# Reading a nanobody interface one variant at a time

A glutamate sits among alanines and leucines on a helix of our target, a charged side chain in oily company. The target is an RNA-binding protein from Bacteroidota, possibly a single domain of it, and the binder is a nanobody of 112 residues.

Target sequence: MRRSKGQPIGEVIKELLKNYDITSKFNEAHIITSWDKLMGPSVTKYTVKIEVEKRILFVKLSNAALKQELSYARQKIKKMLNDEVGEEVLLDVRIY

Starting nanobody: EVQLVESGGGLVQAGGSLRLSCVASGIDLGESFLAWYRQPPGNERDWVATIFSSIPFAADSVKGRFTVSRDNAKNTLYLQMNSLEPEDTATYYCWDLDNRIWGQGTLVTVSS

Here is the predicted structure of the unmutated complex.
């Protein structure tokens, strides 16, 4: 059996990876924008840093009581954010 | 049918107090994150206060005067409003962050 000849498999793979990367970055940005929308001023007032890395949302909070409250609700927060985007972008949420 | 129904609004003089209630039906408030918002006449809805599990947070404009609390046995969210000012005049809405459901609102009018 021979491999496909005349078919630029490397170009097809590069195009698929580009489309995946663009979609992933869009979804991650959508998650971050949704943080403000869904959680509201009560949380965003204390949000120092928020980022998505390797499908994990990292949120740094400046209020210890809020940090404790939200840390117990990590799975709920994950579900709320993924539901807003419409797909499972996040695998985990970390509050620190 | 799932709904949140606010009550306790009315006309009150400046310096007075009111206690608003928000009763849920068709859902259990349970561990929901719950908030009060208000819409002054001709303006956008503004955040008033939120209660997560047990710890309340309030907007600076009402801090020390308004207290949010909940009674899960009664499936009810409360807002105790003290030292009311004319600027507090608005329709007050309860909001369930988890289920993304608004109440119908209750009008509070504070006269001078």
């Amino acid at each position: 059996m021979r491999r496909s000849k005349g078919q630029p498999i490397g170009e097809v793979i590069k195009e698929l990876l580009k489309n995946y990367d663009i979609t992933s970055k869009f979804n991650e940005a959508h998650i971050i924008t949704s943080w403000d929308k869904l959680m509201g001023p009560s949380v965003t007032k204390y949000t120092v840093k928020i980022e998505v890395e390797k499908r994990i949302l990292f949120v740094k909070l400046s209020n210890a009581a809020l940090k404790q409250e939200l840390s117990y609700a990590r799975q709920k927060i994950k579900k709320m954010l993924n539901d807003e985007v419409g797909e499972e972008v996040l695998l985990d949420v970390r509050i620190y | 049918e799932v709904q949140l129904v606010e009550s306790g609004g009315g006309l009150v003089q400046a310096g007075g107090s009111l206690r608003l209630s928000c009763v849920a039906s068709g859902i259990d408030l349970g561990e929901s994150f719950l908030a009060w918002y208000r819409q002054p006449p001709g303006n956008e809805r503004d955040w008033v206060a939120t209660i997560f599990s047990s710890i309340p947070f309030a907007a600076d404009s009402v801090k020390g005067r308004f207290t949010v609390s909940r009674d899960n046995a009664k499936n009810t969210l409360y807002l105790q409003m003290n030292s009311l000012e004319p600027e507090d005049t608005a329709t007050y809405y309860c909001w369930d962050l988890d289920n993304r459901i608004w109440g119908q609102g209750t009008l509070v009018t504070v006269s001078s």

Numbering runs sequentially along each chain and follows no antibody convention. All structures and outcomes here are computed from models of the interface, and none is measured.

The nanobody's three binding loops meet a mostly helical surface. CDR1 places F33 against target M39, L70, A73 and K76. CDR2 covers target V43, A65, L66, L70 and that glutamate, E69, while CDR3 reaches L38, M39, K76, M80 and E84. Every mutation is in the nanobody, and each variant is compared with the working design, the best so far. We begin with the starting nanobody in that role.

## F52L and S53L

Problem: What happens when two neighbors in CDR2 both become leucine?

Solution: The variant ranks far lower, and the model cannot place it reliably. F52 originally rests against target V43, L66 and L70, while the backbone of S53 hydrogen-bonds to target E69. Leucine may cover that hydrophobic patch less well than a ring, but either mutation could be responsible.

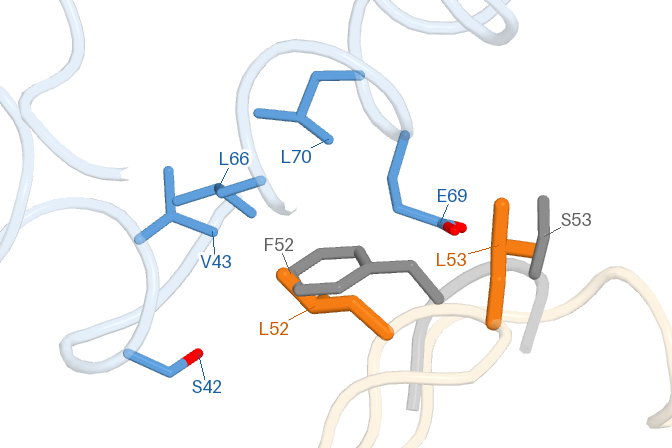
F52L and S53L near target V43, L66, E69 and L70, with old side chains gray, new ones orange and target residues blue. Each close-up shows one of several predicted models, with close polar atoms joined by dashes; the text counts only contacts that most of the models share.

## S53Y and I55L

Problem: How does CDR2 take a tyrosine at 53 and a leucine at 55?

Solution: Predicted affinity is about the same, so the working design stays. Y53 keeps the backbone bond to target E69 and adds side-chain contact with E69 and A73. L55 adds target L66 to isoleucine's partners, A65 and E69. More contact does not automatically raise the rank.

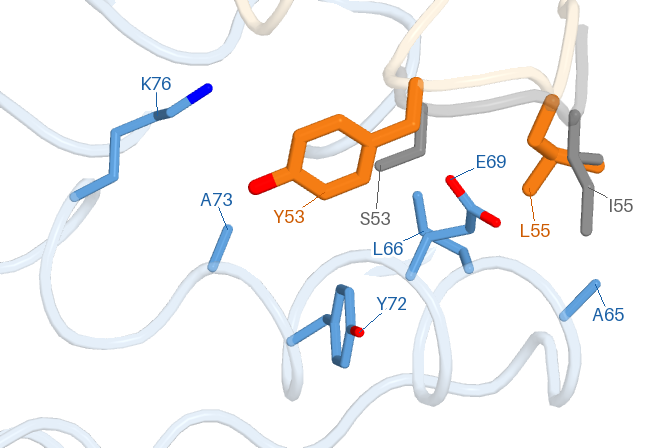
S53Y and I55L near target A65, L66, E69 and A73.

## E31W and F57I

Problem: What if CDR1 gains a ring while CDR2 gives one up?

Solution: The pair is predicted to diminish binding sharply, and no dependable placement emerges. E31 normally bonds to target K76 through its backbone, and F57 lies against target A65 and L66. Tryptophan's bulk or isoleucine's branching could disturb these contacts.

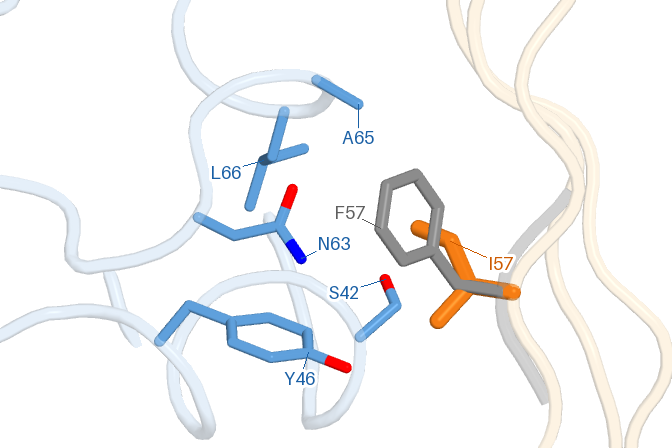
F57I, overlaid on the earlier design's pose, near target Y46, A65 and L66.

## F57I and L97Y

Problem: How does F57I fare alongside a tyrosine in CDR3?

Solution: This variant is far inferior by the score, with an uncertain position on the target. L97 normally touches target M39, where a larger, more polar tyrosine may fit poorly. F57I recurring makes it a suspect, though we never see it alone.

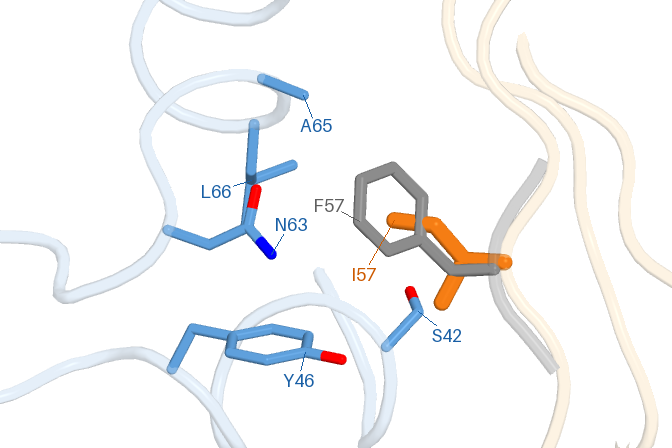
F57I, overlaid on the earlier design's pose, near target S42, A65 and L66.

## F52K and F57L

Problem: Can lysine and leucine stand in for the two phenylalanines of CDR2?

Solution: The variant is much less likely to bind, by the model, which finds no convincing arrangement. Both rings normally touch target L66. Leucine preserves hydrophobic character, whereas lysine brings a charge to the V43, L66 and L70 patch, making F52K the likelier cause.

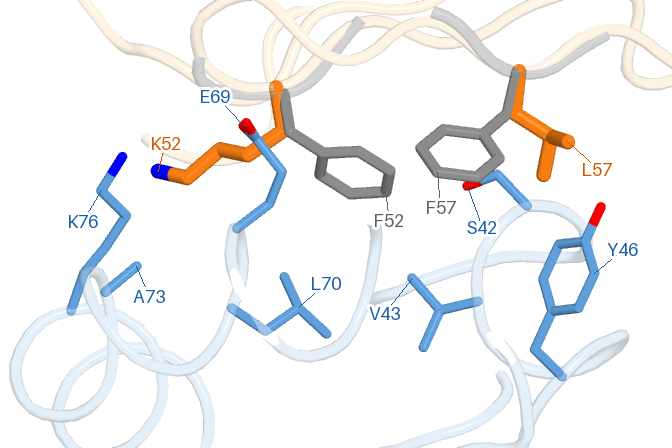
F52K and F57L, overlaid on the earlier design's pose, near target V43, Y46 and L70.

## S32A and R100D

Problem: What follows from removing a CDR1 hydroxyl and reversing a CDR3 charge?

Solution: Predicted affinity is far lower, and the docking is unreliable. S32 only grazes target K76. R100 does more, lying against target L38, hydrogen-bonding to the M80 backbone and forming a salt bridge with E84. A short, negative aspartate would plausibly lose these and repel E84.

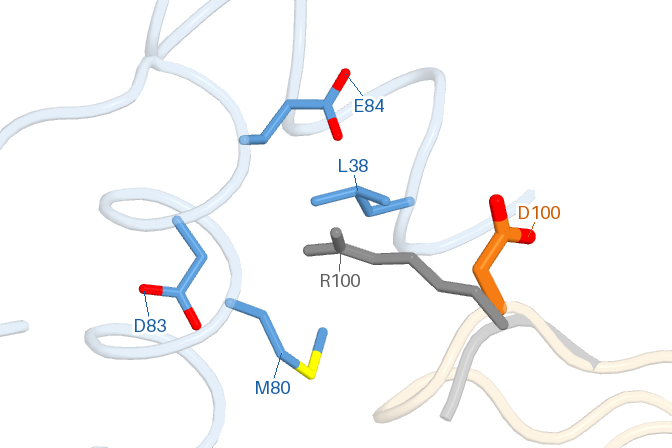
R100D near target L38, M80, D83 and E84.

## I55N and R100G

Problem: Suppose position 55 turns polar and position 100 loses its side chain. What then?

Solution: The variant ranks much lower, without a trustworthy model of the complex. Asparagine is a poor chemical match for isoleucine's hydrophobic contact with target A65, and glycine cannot reach target E84. Either loss may matter.

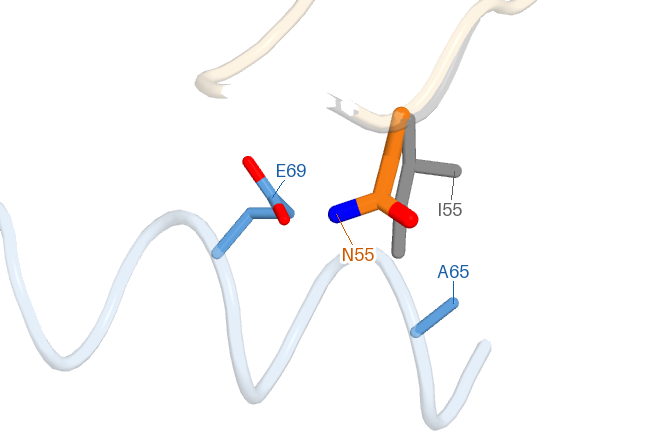
I55N, overlaid on the earlier design's pose, near target A65 and E69.

## F52S and S53K

Problem: What do serine at 52 and lysine at 53 do to CDR2?

Solution: Together they are predicted to diminish binding greatly, leaving the placement unresolved. Lysine could in principle pair with target E69, but serine is too small to cover target V43, L66 and L70. All three replacements of F52 accompany large drops, which suggests that its ring matters.

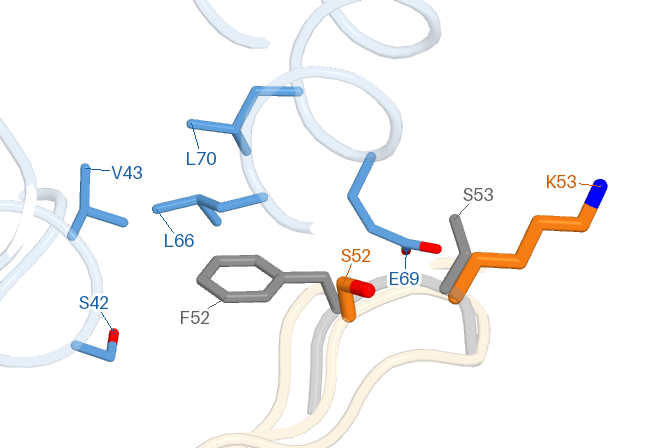
F52S and S53K, overlaid on the earlier design's pose, near target V43, L66, E69 and L70.

## S53D and R100S

Problem: How does an acid in CDR2 combine with a serine in CDR3?

Solution: By the score the result is far inferior, and the model settles on no clear fit. D53 would put a negative charge beside target E69, while S100 lacks the length and charge to pair with target E84. Both are plausible costs.

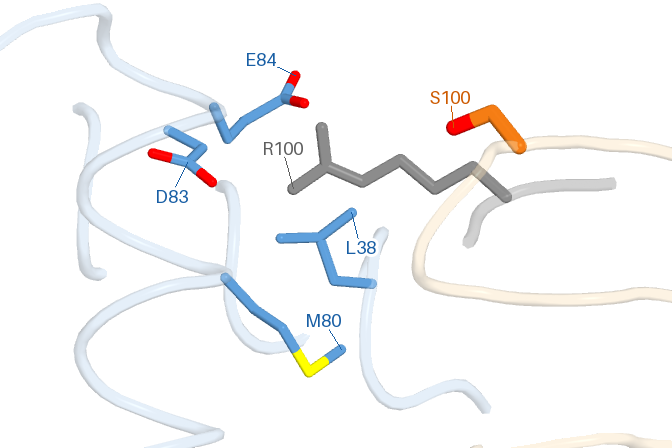
R100S, overlaid on the earlier design's pose, near target L38, M80 and E84.

## S54K and A58E

Problem: What comes of adding two opposite charges in CDR2?

Solution: Predicted affinity is much lower, with no reliable placement. S54 originally bonds to target E69 through both backbone and hydroxyl, and A58 just brushes target K45. Each new charge looks complementary to its target neighbor, so the contacts do not explain this drop.

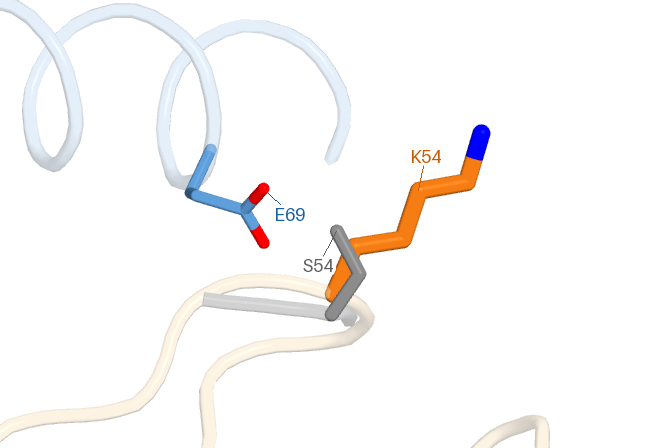
S54K, overlaid on the earlier design's pose, near target E69.

## S53T and R100V

Problem: What is the effect of two small, branched residues, one in CDR2 and one in CDR3?

Solution: The variant ranks lower. T53 retains the backbone bond to target E69 and adds a side-chain hydrogen bond. V100, however, makes no lasting contact, giving up target L38, M80 and E84. That loss probably outweighs the new bond.

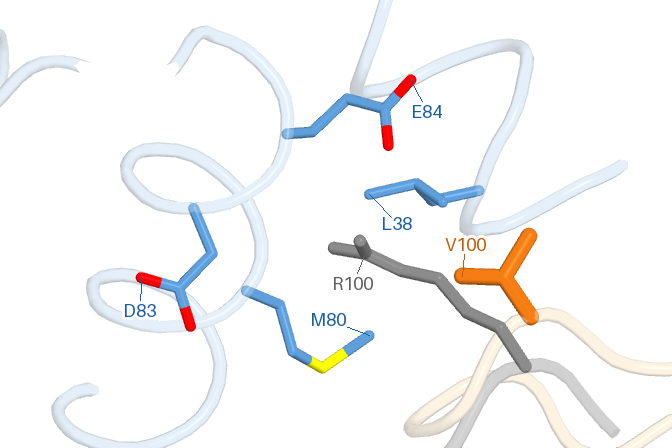
R100V near target L38, M80 and E84.

## F57S and D98W

Problem: What if a ring leaves CDR2 and a larger one enters CDR3?

Solution: Predicted affinity is essentially unchanged, and neither mutation is kept. S57 trades contact with target A65 and L66 for a hydrogen bond to Y46. W98 gives up the salt bridge with target K76 but lies against L70, A73, K76 and I77. The nanobody shifts, moving its F33 onto target V43, L66 and E69. Tryptophan seems to take over much of F33's former patch.

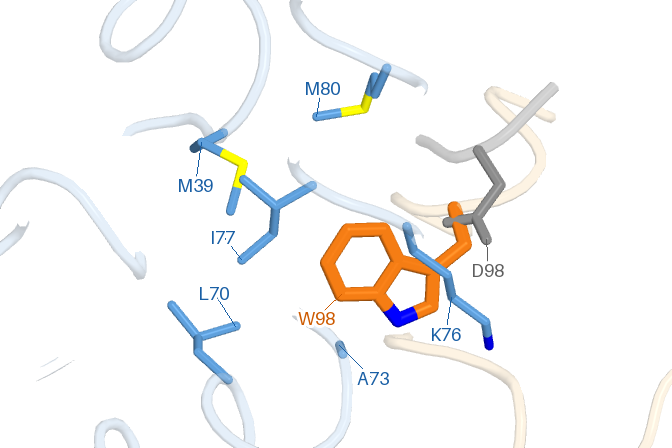
D98W near target L70, A73, K76 and I77.

## S53T and I55L

Problem: How do two conservative CDR2 mutations behave together?

Solution: The variant ranks about level, so the starting nanobody remains the working design. T53 keeps its backbone bond to target E69. L55 loses target A65 but still touches E69 and gains a backbone bond to it. The tolerance of threonine here points to R100V as the cost in the earlier pairing.

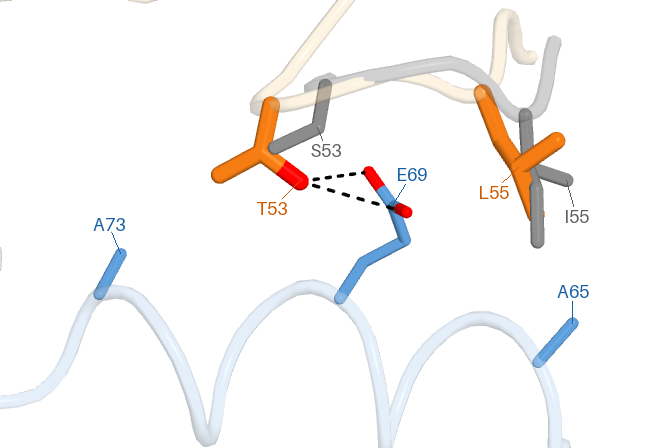
S53T and I55L near target A65, E69 and A73.

## F33L and F57I

Problem: Can aliphatic side chains replace a ring in each of CDR1 and CDR2?

Solution: By the model, this variant is far less likely to bind, and its position is undetermined. Leucine may be too small to span target M39, L70, A73 and K76 as F33 does. Yet F57I accompanies a large drop every time, so we cannot single out F33L.

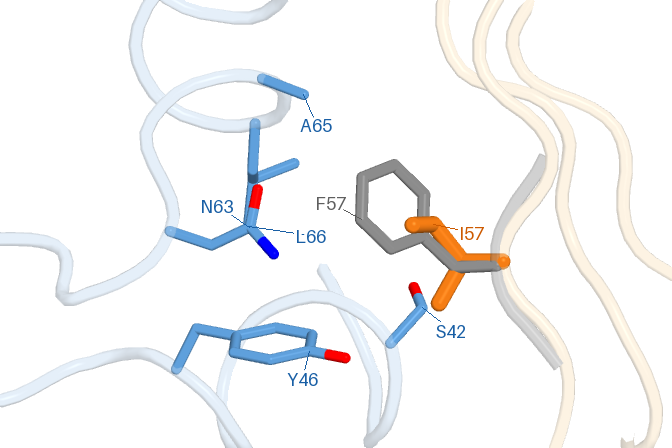
F57I, overlaid on the earlier design's pose, near target N63, A65 and L66.

## S53P and S54R

Problem: What happens when the two adjacent CDR2 serines become proline and arginine?

Solution: The pair is predicted to boost binding, and this variant becomes the working design. P53, which has no backbone NH, loses the hydrogen bond to target E69 and rests against it instead. R54 keeps its backbone bond to E69, adds a salt bridge to it, and lies along both E69 and target Y72. The nanobody's F57 also exchanges target A65 for N63.

Proline may stiffen the loop while arginine's flat, charged tip suits an acid beside an aromatic ring. The earlier S54K variant cautions against crediting charge alone.

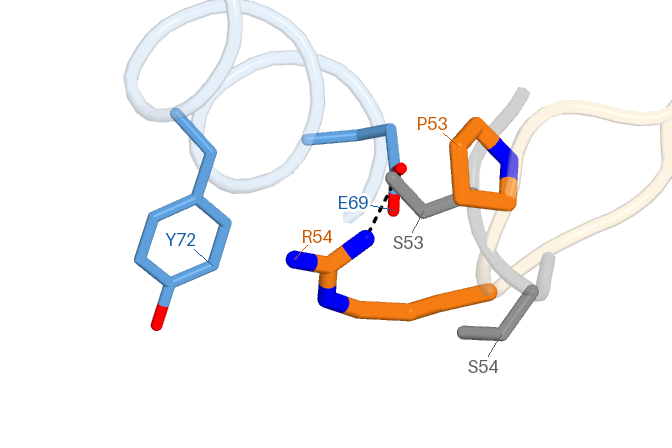
S53P and S54R near target E69 and Y72.

## P53Q and A58I

Problem: What do glutamine at 53 and isoleucine at 58 do to this CDR2?

Solution: The variant is inferior by the score and is set aside. Q53 restores the backbone bond to target E69, but the nanobody's F52 and R54 lose their close packing with E69, and F57 leaves target N63. Position 58 has no persistent contact before or after. Proline may help shape the loop, though an indirect effect of I58 remains possible.

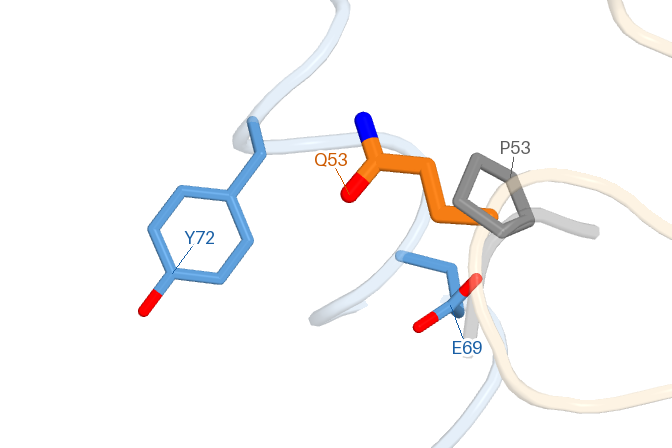
P53Q near target E69 and Y72.

## F57W and L97I

Problem: How does a larger ring at 57 combine with isoleucine in CDR3?

Solution: Predicted affinity is lower, and the working design stands. W57 adds target S42 to the Y46, N63 and L66 that phenylalanine now touches. I97 leaves target M39 for L38 and M80. Crowding at 57 or the loss of M39 could matter, but the contacts give no clear explanation.

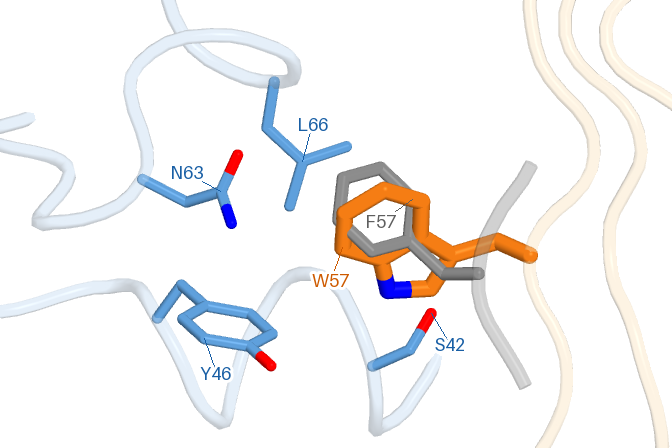
F57W near target S42, Y46, N63 and L66.

## F33W and F57L

Problem: What if the side chain at 33 grows while the one at 57 shrinks?

Solution: The variant ranks higher and becomes the working design. W33 keeps target M39, L70 and A73 and extends to K76 and I77, a broad, largely hydrophobic surface suited to an indole ring. L57 keeps target Y46 and L66, exchanging N63 for S42.

There are losses too: the nanobody's F52 leaves target L70, D98 packs less against target K76, and R100 loses its salt bridge with target E84. The wider coverage by W33 may compensate, although the two mutations share the credit.

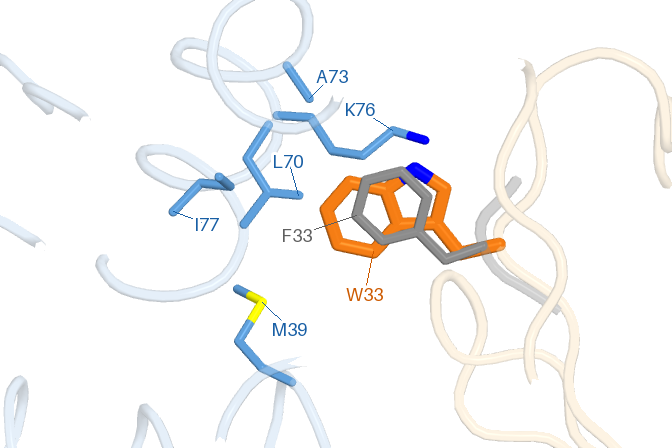
F33W near target M39, L70, A73, K76 and I77.

## L57W and D98Q

Problem: What results from tryptophan at 57 and a neutral amide at 98?

Solution: These mutations are predicted to diminish binding severely and are not kept. Q98 loses the salt bridge with target K76 and only skims K76 and M80. W57 trades target S42 for N63, and the nanobody's framework T50 loses both its hydrogen bond and its packing with S42. R100 regains its bridge to target E84, apparently too little to offset those losses.

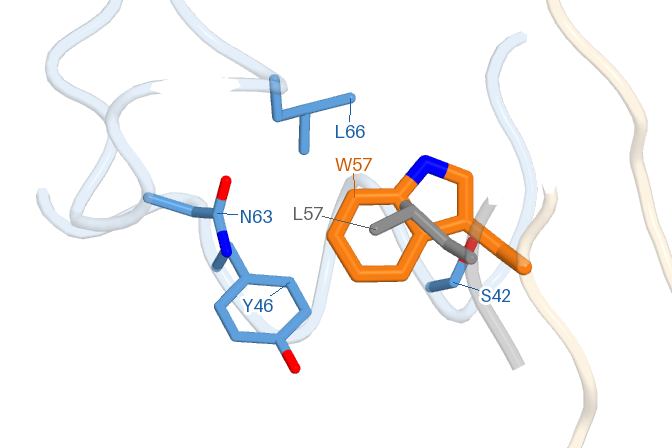
L57W near target S42, Y46, N63 and L66.

## The resulting design

The best design overall carries F33W, S53P, S54R and F57L. It ranks far higher than the starting nanobody, and its predicted interface is moderately confident.

Final nanobody: EVQLVESGGGLVQAGGSLRLSCVASGIDLGESWLAWYRQPPGNERDWVATIFPRIPLAADSVKGRFTVSRDNAKNTLYLQMNSLEPEDTATYYCWDLDNRIWGQGTLVTVSS

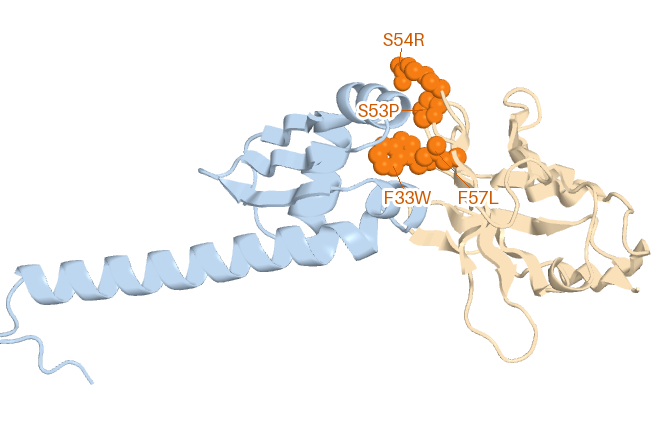
The final complex, with the target pale blue, the nanobody pale orange and the side chains that differ from the start as orange spheres.

## What this target wants from a binder

The predictions favor aromatic cover for the target's hydrophobic surface: tryptophan at nanobody position 33 over M39, L70, A73, K76 and I77, and phenylalanine at 52 over V43 and L66. Around target E69, they favor proline at 53 together with arginine at 54, which also reaches Y72. Medium-sized hydrophobic residues complete the fit, with isoleucine or leucine at 55 and, alongside W33, leucine at 57.

Polar contacts border this core. The nanobody's D98 pairs with target K76, and the backbone of its E31 bonds to the same lysine. From the framework, D60 pairs with target K45, T50 bonds to S42, and W47 rests on P41 and S42.

The predictions argue against replacing F52, putting isoleucine or tryptophan at 57, or simply neutralizing D98. They also favor keeping R100, since every variant replacing it ranks lower, although it has no steady target contact in the final model. Because all the mutations come in pairs, these preferences are inferences about combinations.